How does a binder grip a surface where aromatic rings and aliphatic side chains lie among charges of both signs? It has to cover the greasy parts while leaving each charge a partner or a route to water. That is the problem this site on a simian ovomucoid-like protein poses for our nanobody. All the structures here are modelled, so every effect on binding is a prediction rather than a measurement.

Here is the target: MAHFSLWIQASFIIMLALYFSSDTVTSRLLDNRMPPDCKAYGQPPFPCSREYDPLCASDGLPYGNECMFCLDVRKNKPSLTFQHWNEC

And here is the starting nanobody: EVQLLESGGGEVQPGGSLRLSCAASGFTFSDYIMSWYRQAPGKQREWVSVITEDGSTRYAESVKGRFTISRDNAKNTLYLQMSSLRAEDTAVYYCARIVLPDYGPVKKSWGQGTLVTVKP

A model of the two together, with the target as the first chain:
């Protein structure tokens, strides 16, 4: 009755606490797409959409989307690297 | 000349709300991506939120669920509704116009900023 319900609730809370302990890793995985693979775009110049889905590069500057970043890496700036998705 | 003028900053207590405005002139406002940034004392300027020409929005993880970016193209005005404010939200908030070149980094035009202070 009450003791059985408390035992189930306590086990569930412990399971949720363990689950939330790994949530930071899971949230970073959900928030962090794989880094760009600029080699996959073939020979420059290649066409890019004008969709705004920015990323931040090693020069501290945002690029409008993955394709535009990779185009600049492949054409002009071979030492430029990806830092993170979204704005700087 | 591109001009961006922020307003609506001030002092607020934790958990409070503020609405920032950015009056835009010198360009066709509806044609451009608009964004908010902030700079806390002694830190680098960081991105807060962006709204595209068609109204799509994105938020920094630190403000998601608490801040809402919007635009009124008829009034040439960008807004940031801030709620559930915290001490770490204390910063100068900057309005920015975003321009996508054919390639290379995005280009930005900046406002002068408006100070938001969250005091305990």
């Amino acid at each position: 009755m009450a003791h059985f319900s408390l035992w189930i609730q306590a086990s569930f809370i412990i399971m949720l606490a363990l689950y939330f302990s790994s949530d930071t890793v899971t949230s970073r995985l959900l928030d962090n797409r794989m880094p760009p693979d600029c080699k996959a775009y073939g020979q420059p110049p290649f066409p890019c959409s004008r969709e705004y889905d920015p990323l931040c590069a090693s020069d501290g500057l945002p690029y409008g989307n993955e394709c535009m970043f990779c185009l600049d890496v492949r054409k002009n700036k071979p030492s430029l690297t990806f830092q993170h998705w979204n704005e700087c | 000349e591109v001009q961006l003028l922020e307003s609506g900053g001030g002092e607020v207590q934790p958990g409070g709300s503020l609405r920032l405005s950015c009056a835009a002139s010198g360009f066709t406002f509806s044609d451009y991506i608009m964004s908010w940034y902030r700079q806390a004392p002694g830190k680098q300027r960081e991105w807060v939120s962006v709204i595209t020409e068609d109204g799509s929005t994105r938020y920094a993880e630190s403000v998601k669920g608490r801040f809402t970016i919007s635009r009124d193209n008829a009034k040439n005005t960008l807004y940031l509704q801030m709620s559930s404010l915290r001490a770490e939200d204390t910063a100068v908030y900057y309005c920015a116009r975003i321009v996508l070149p054919d390639y290379g980094p995005v280009k930005k035009s900046w406002g002068q900023g408006t100070l938001v202070t969250v005091k305990p």

Numbering runs sequentially along each chain, with no antibody scheme. At the start, binder Ile33, Val50, Ile98 and Leu100 gather around target Tyr52. The binder's CDR3 loop also reaches target Arg50 and Leu71 and runs beside the target's strand from Leu61 to Tyr63. Binder Arg58 pairs with target Asp53, while framework residues Tyr37 and Trp47 meet target Glu87. Each candidate is built on the running best and compared with it.

In the R58Q+G104R variant, the predicted interaction with the target is greatly weakened. Binder Arg58, in CDR2, gives up the charge behind its salt bridge to target Asp53, and CDR3 Gly104 acquires a long side chain near target Tyr63 and Asp72. No reliable binding arrangement emerges, and either substitution could be responsible. We keep the starting design.

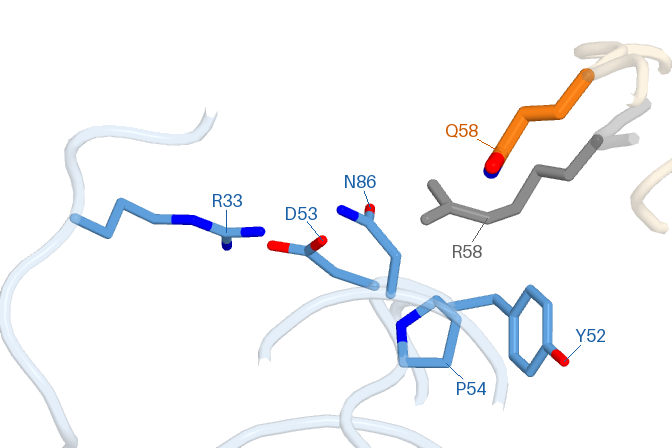
R58Q is shown with the old side chain in gray, the new one in orange, and target residues including Tyr52, Asp53 and Pro54 in blue. The close-ups each come from a single predicted structure, whose polar contacts are dashed; the text counts only contacts that most of the models share.

After T52L+K108R, the binder is predicted to hold the target more tightly than the running best does. In CDR2, Thr52 has no steady contact, whereas leucine rests against target Tyr52. In CDR3, arginine lies on target Pro62 just as lysine does. Extra nonpolar cover for the tyrosine ring is the likely explanation, though neither substitution is tested alone. Both go forward.

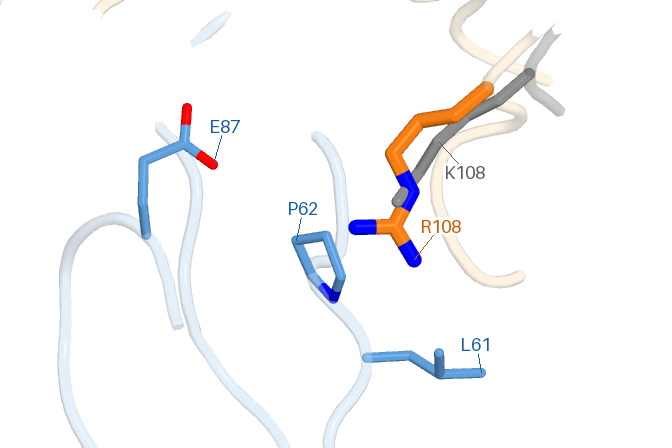
K108R is shown with target Leu61, Pro62 and Glu87.

Next comes V106L+R108I, whose computed binding is on par with that of the running best. Binder Leu106 keeps the backbone-to-backbone hydrogen bond to target Pro62 and extends its reach to Gly64, but binder Ile108 only grazes that proline. Binder Ile98 and Pro101 also lose their contacts with target Tyr52 and Arg50, respectively. Gains and losses may cancel, and neither substitution is kept.

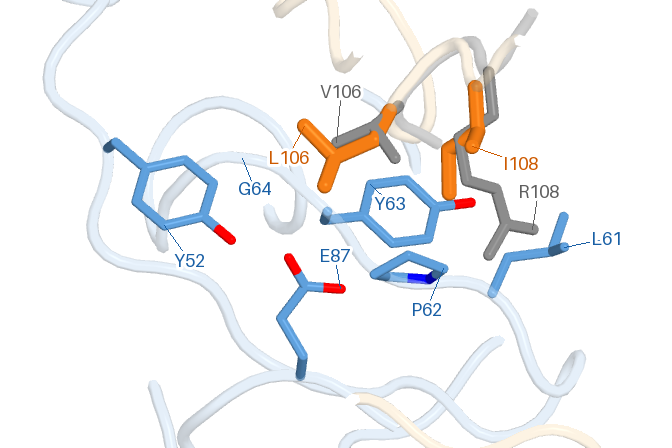
V106L+R108I is shown with target Leu61, Pro62, Tyr63 and Gly64.

With P101R, binding is expected to increase relative to the running best. This CDR3 position loses its backbone hydrogen bond to target Arg50, and the new arginine only brushes target Arg50 and Met68, so its own contacts do not explain the gain. However, the backbone of binder Gly104 now hydrogen-bonds to target Asp72. Perhaps removing proline lets the loop settle differently. We carry P101R forward.

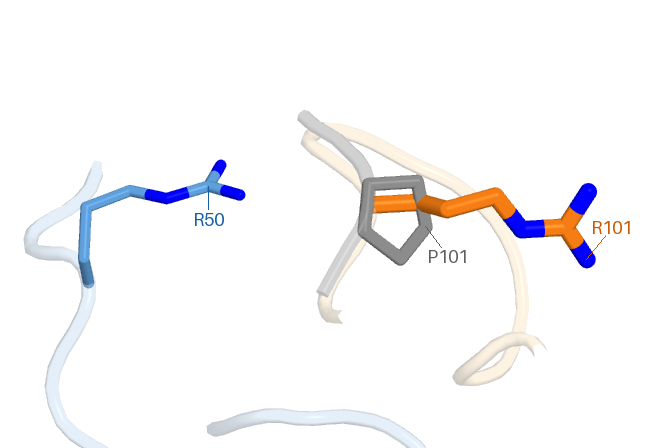
P101R is shown beside target Arg50.

L100K+Y103W: a much worse binder, by prediction. Binder Lys100 still lies against target Arg50 and Tyr52, even adding a hydrogen bond, but lacks leucine's contact with target Met68. Binder Tyr103 sits against target Leu71 and Asp72, whereas tryptophan merely skims that helix. Binder Val106 also leaves target Tyr63. The added polar contact apparently cannot repay the lost packing, and we discard the pair.

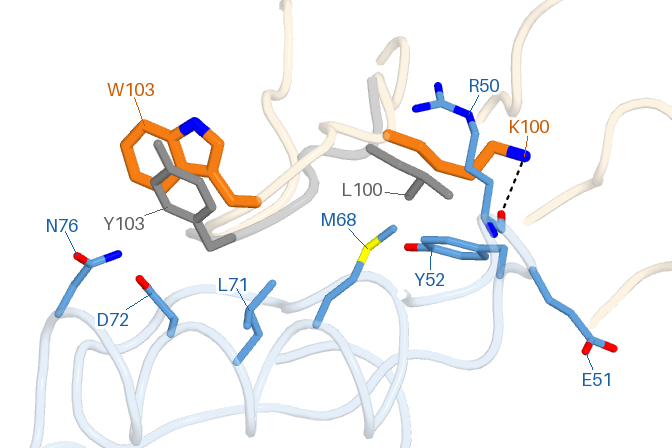
L100K+Y103W is shown with target Arg50, Tyr52, Met68, Leu71 and Asp72.

In the L52W+G104N variant, the modelled interaction is weakened. Binder Trp52 meets target Tyr52 as leucine does, so the larger ring finds no new partner. Binder Asn104 loses glycine's backbone hydrogen bond to target Asp72, which may be the cost, although the effects are not separated. Renewed contacts with target Asp53 and Glu87 do not rescue the candidate.

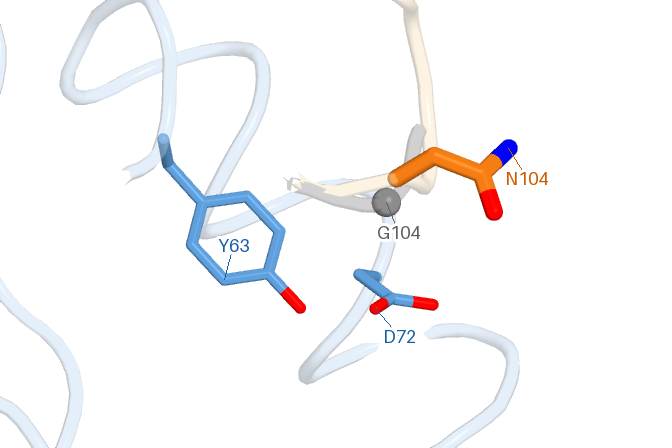
G104N is shown with target Tyr63 and Asp72.

After L100D, the binder is expected to hold on far more loosely than the running best does, and here a single substitution is responsible. Binder Leu100 nestles among target Arg50, Tyr52 and Met68, with a backbone hydrogen bond to the arginine. Aspartate keeps no steady contact at all. Even with a positive charge nearby, a short carboxylate seems poorly suited to this spot, probably because it is costly to strip of water and covers little nonpolar surface.

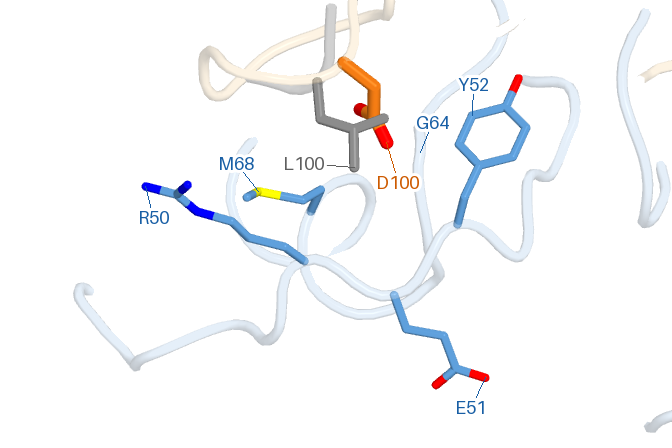
L100D is shown with target Arg50, Glu51, Tyr52 and Met68.

For P105R+V106Y, predicted binding is far weaker than that of the running best. Binder Pro105 normally lies on target Leu61 and Tyr63, while binder Val106 pairs its backbone with target Pro62. With two much larger side chains there, the nanobody cannot be placed with confidence. Crowding along the strand and loss of proline's rigidity are both plausible causes.

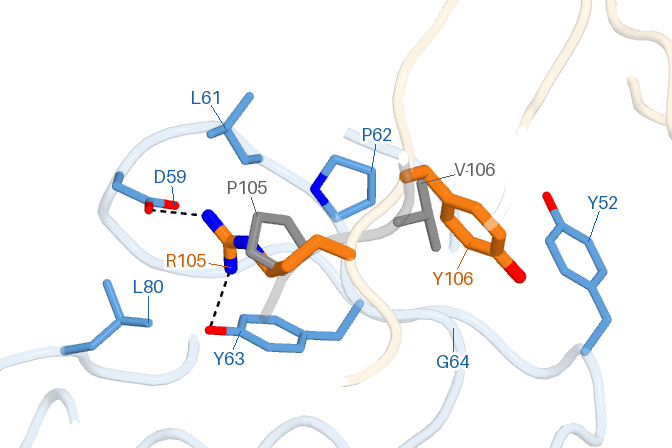
P105R+V106Y is shown with target Leu61, Pro62 and Tyr63.

With I98V, binding is expected to stay level with the running best. Shortening this CDR3 side chain by one carbon nearly removes its contact with target Tyr52, while binder Leu100 picks up target Gly64. That suggests Ile98 is a minor part of the cover around the ring. The isoleucine stays.

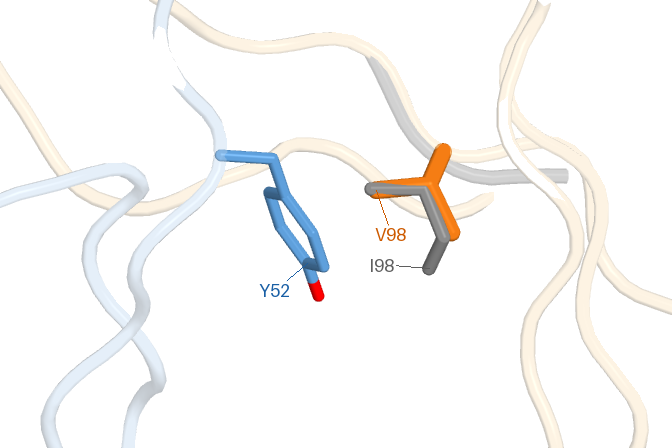
I98V is shown beside target Tyr52.

R101D+V106P: a far poorer predicted binder. Binder Arg101 has only glancing contacts to lose, but binder Val106 hydrogen-bonds to the backbone of target Pro62. Proline has no amide hydrogen to donate, so it could break that pairing, and the charge reversal at 101 may matter too. The candidate yields no dependable structure of the complex in which to check either idea.

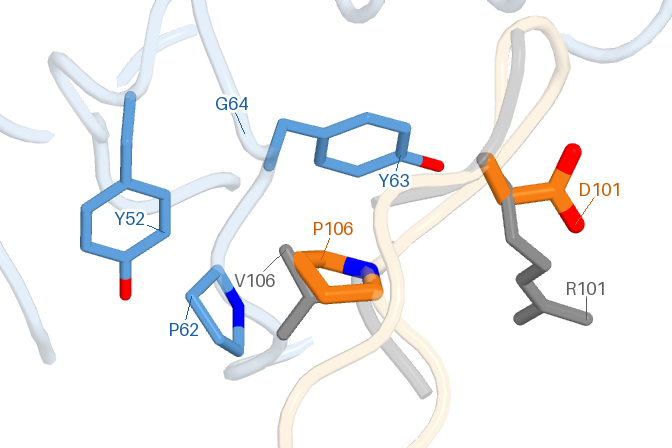
R101D+V106P is shown with target Tyr52, Pro62, Tyr63 and Gly64.

In the R58M variant, the computed interaction is weakened. In the running best, binder Arg58 now hydrogen-bonds to the backbone of target Tyr52. Methionine leans on that residue but cannot donate such a bond from its side chain, and the link from binder Gly104 to target Asp72 also goes. This position appears to favor a polar donor over more nonpolar cover, and arginine stays.

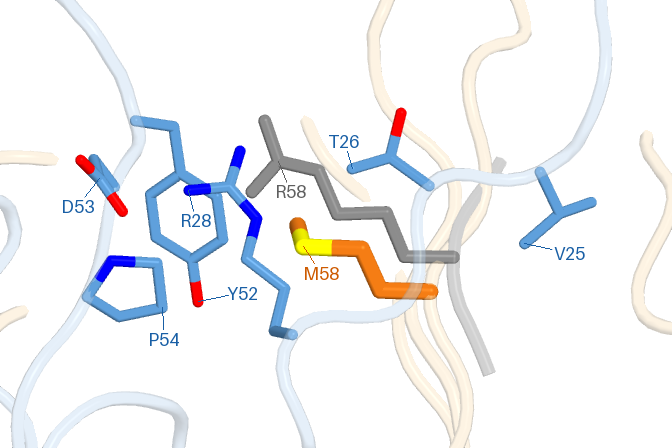
R58M is shown with target Tyr52, Asp53 and Pro54.

After D102W+P105Y, the predicted hold on the target is much looser than that of the running best. Binder Asp102 gives up its salt bridge to target Arg50, and the compact Pro105 is replaced where it meets target Leu61 and Tyr63. Two large aromatic rings may be more than this stretch of CDR3 can accommodate, but the placement is too uncertain to show new contacts.

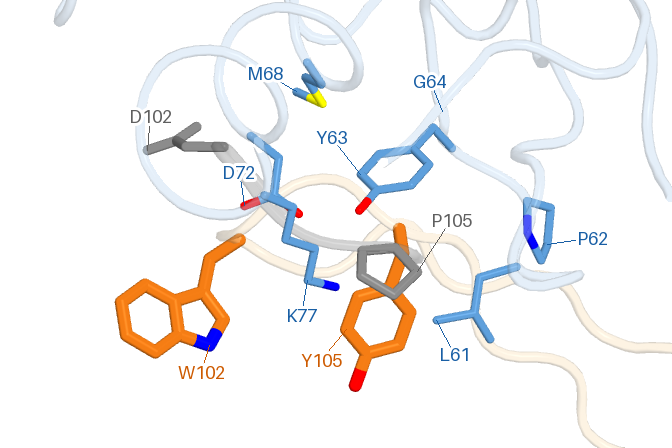
D102W+P105Y is shown with target Leu61, Tyr63, Met68 and Asp72.

Now consider D102N+Y103M, whose predicted binding is stronger than that of the running best. Binder Asn102 trades the salt bridge to target Arg50 for a hydrogen bond. Binder Met103 keeps tyrosine's contacts with target Leu71 and Asp72 and adds Lys75, perhaps because a flexible chain follows the helix better than a flat ring. The pair comes out ahead even though binder Ile98 leaves target Tyr52 and binder Gly104 loses its hydrogen bond. We cannot divide the credit, and both go forward.

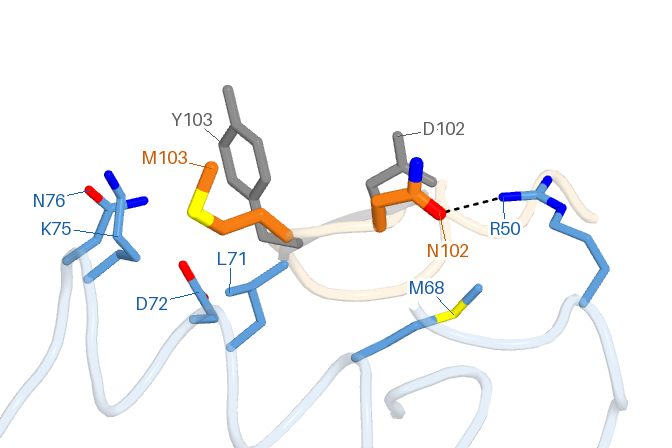
D102N+Y103M is shown with target Arg50, Leu71, Asp72 and Lys75.

With I33V+P105L, binding is expected to fall sharply relative to the running best. Binder Val33, in CDR1, still touches target Tyr52, and binder Leu105 still touches target Leu61 and Tyr63. Yet the nanobody shifts, and its Leu52, Asn102 and Met103 lose their contacts with target Tyr52, Arg50 and Lys75, respectively. Substitutions can keep their local partners and still disturb the wider fit.

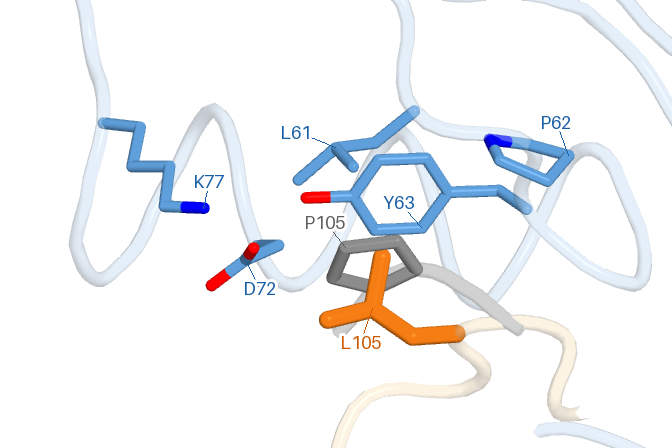
P105L is shown with target Leu61, Pro62 and Tyr63.

M103L+P105I: a much worse binder in the prediction. Both new side chains are hydrophobic, but both are branched, replacing a pliable methionine on the target's helix and a ring-constrained proline on its strand. No convincing bound arrangement results. Shape and backbone geometry seem to matter here beyond hydrophobicity alone.

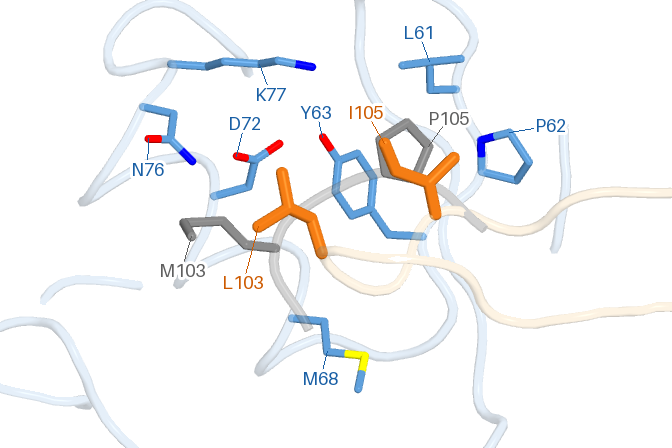
M103L+P105I is shown with target Leu61, Tyr63, Met68 and Asp72.

In the R101F+N102S variant, the predicted interaction is greatly weakened. Binder Phe101 hardly reaches target Met68, much like the arginine it replaces. Binder Ser102 loses asparagine's hydrogen bond to target Arg50 and has only faint contacts with target Cys48, Met68 and Leu71. Serine may be too short for that bond, and the phenyl ring finds little target surface to cover.

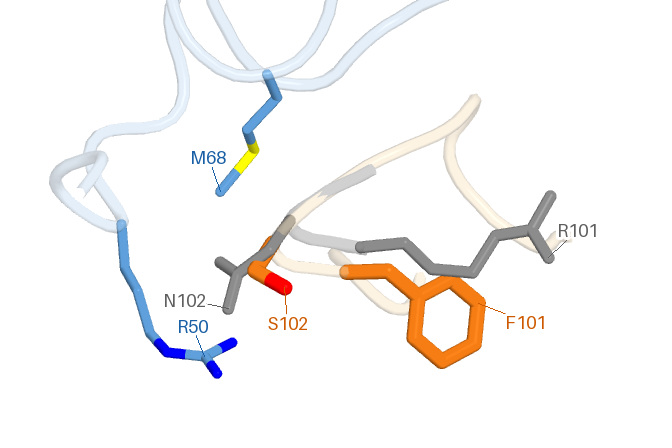
R101F+N102S is shown with target Arg50 and Met68.

After L52K+G104L, the modelled binder holds on far more loosely than the running best does. Lysine at binder position 52 abandons leucine's contact with target Tyr52. Binder Leu104 adds bulk without engaging target Tyr63 or Asp72 firmly, and binder Asn102 loses its bond to target Arg50. Uncovering the ring and disturbing the loop could both contribute.

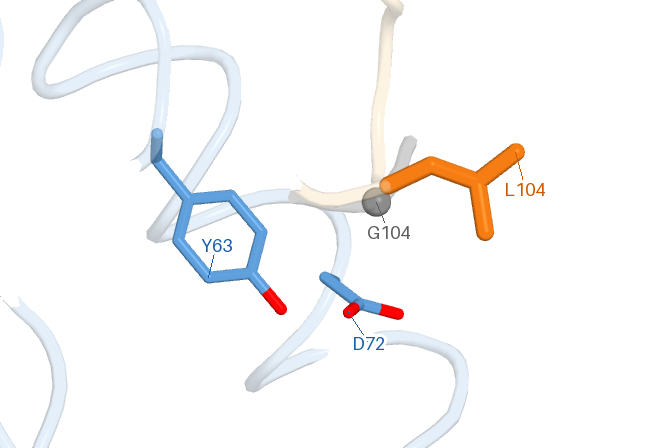
G104L is shown with target Tyr63 and Asp72.

For I33L+P105V, computed binding is far weaker than that of the running best. The first substitution moves a branch point beside target Tyr52, and the second removes the proline ring beside target Leu61 and Tyr63. Modest as they look, they leave no trustworthy model of the complex. Proline loss recurs among the poor candidates, though always alongside another substitution.

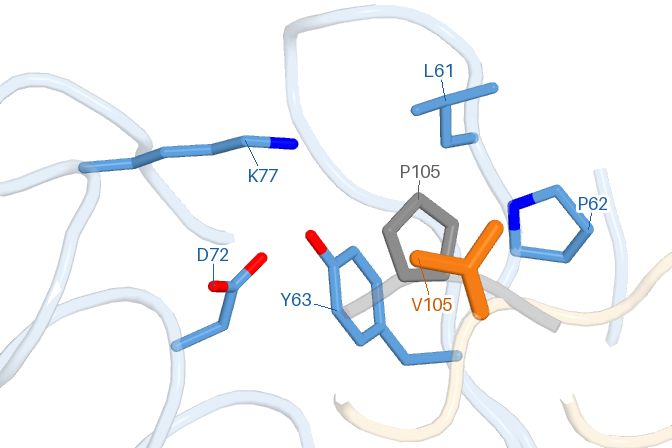
P105V is shown with target Leu61, Pro62 and Tyr63.

The overall best therefore carries T52L+P101R+D102N+Y103M+K108R, and it is predicted to bind far better than the starting nanobody, with a confidently modelled interface.

Here is its sequence: EVQLLESGGGEVQPGGSLRLSCAASGFTFSDYIMSWYRQAPGKQREWVSVILEDGSTRYAESVKGRFTISRDNAKNTLYLQMSSLRAEDTAVYYCARIVLRNMGPVKRSWGQGTLVTVKP

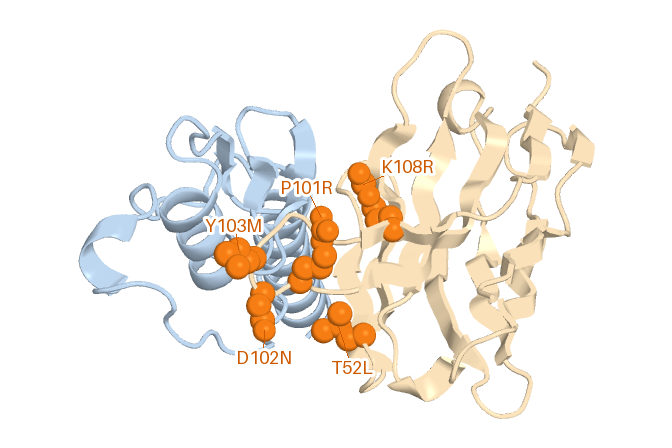
The whole final complex is shown with the target in pale blue, the binder in pale orange, and the side chains that differ from the start as orange spheres.

So what does this target want from a binder? Around target Tyr52, the predictions favor aliphatic cover from binder Ile33, Val50, Leu52 and Leu100, with binder Arg58 donating a hydrogen bond to the target backbone. Target Arg50 is served by the backbone of binder Leu100 and by a polar side chain at 102, which need not be charged. The target's helix suits a flexible methionine at binder 103. Its strand suits binder Pro105 and an aliphatic residue at 106 whose backbone can pair with target Pro62, with binder Arg108 alongside. Framework Trp47 and Glu61 add contacts with target Glu87 and Thr24, and arginine is favored over proline at binder 101 despite little direct contact.

The clearest things to avoid, each seen in isolation, are aspartate at binder 100 and methionine at 58. On the less direct evidence of paired substitutions, the predictions also favor leaving binder Gly104 and Pro105 alone, probably because they shape the loop that brings the other side chains to the target.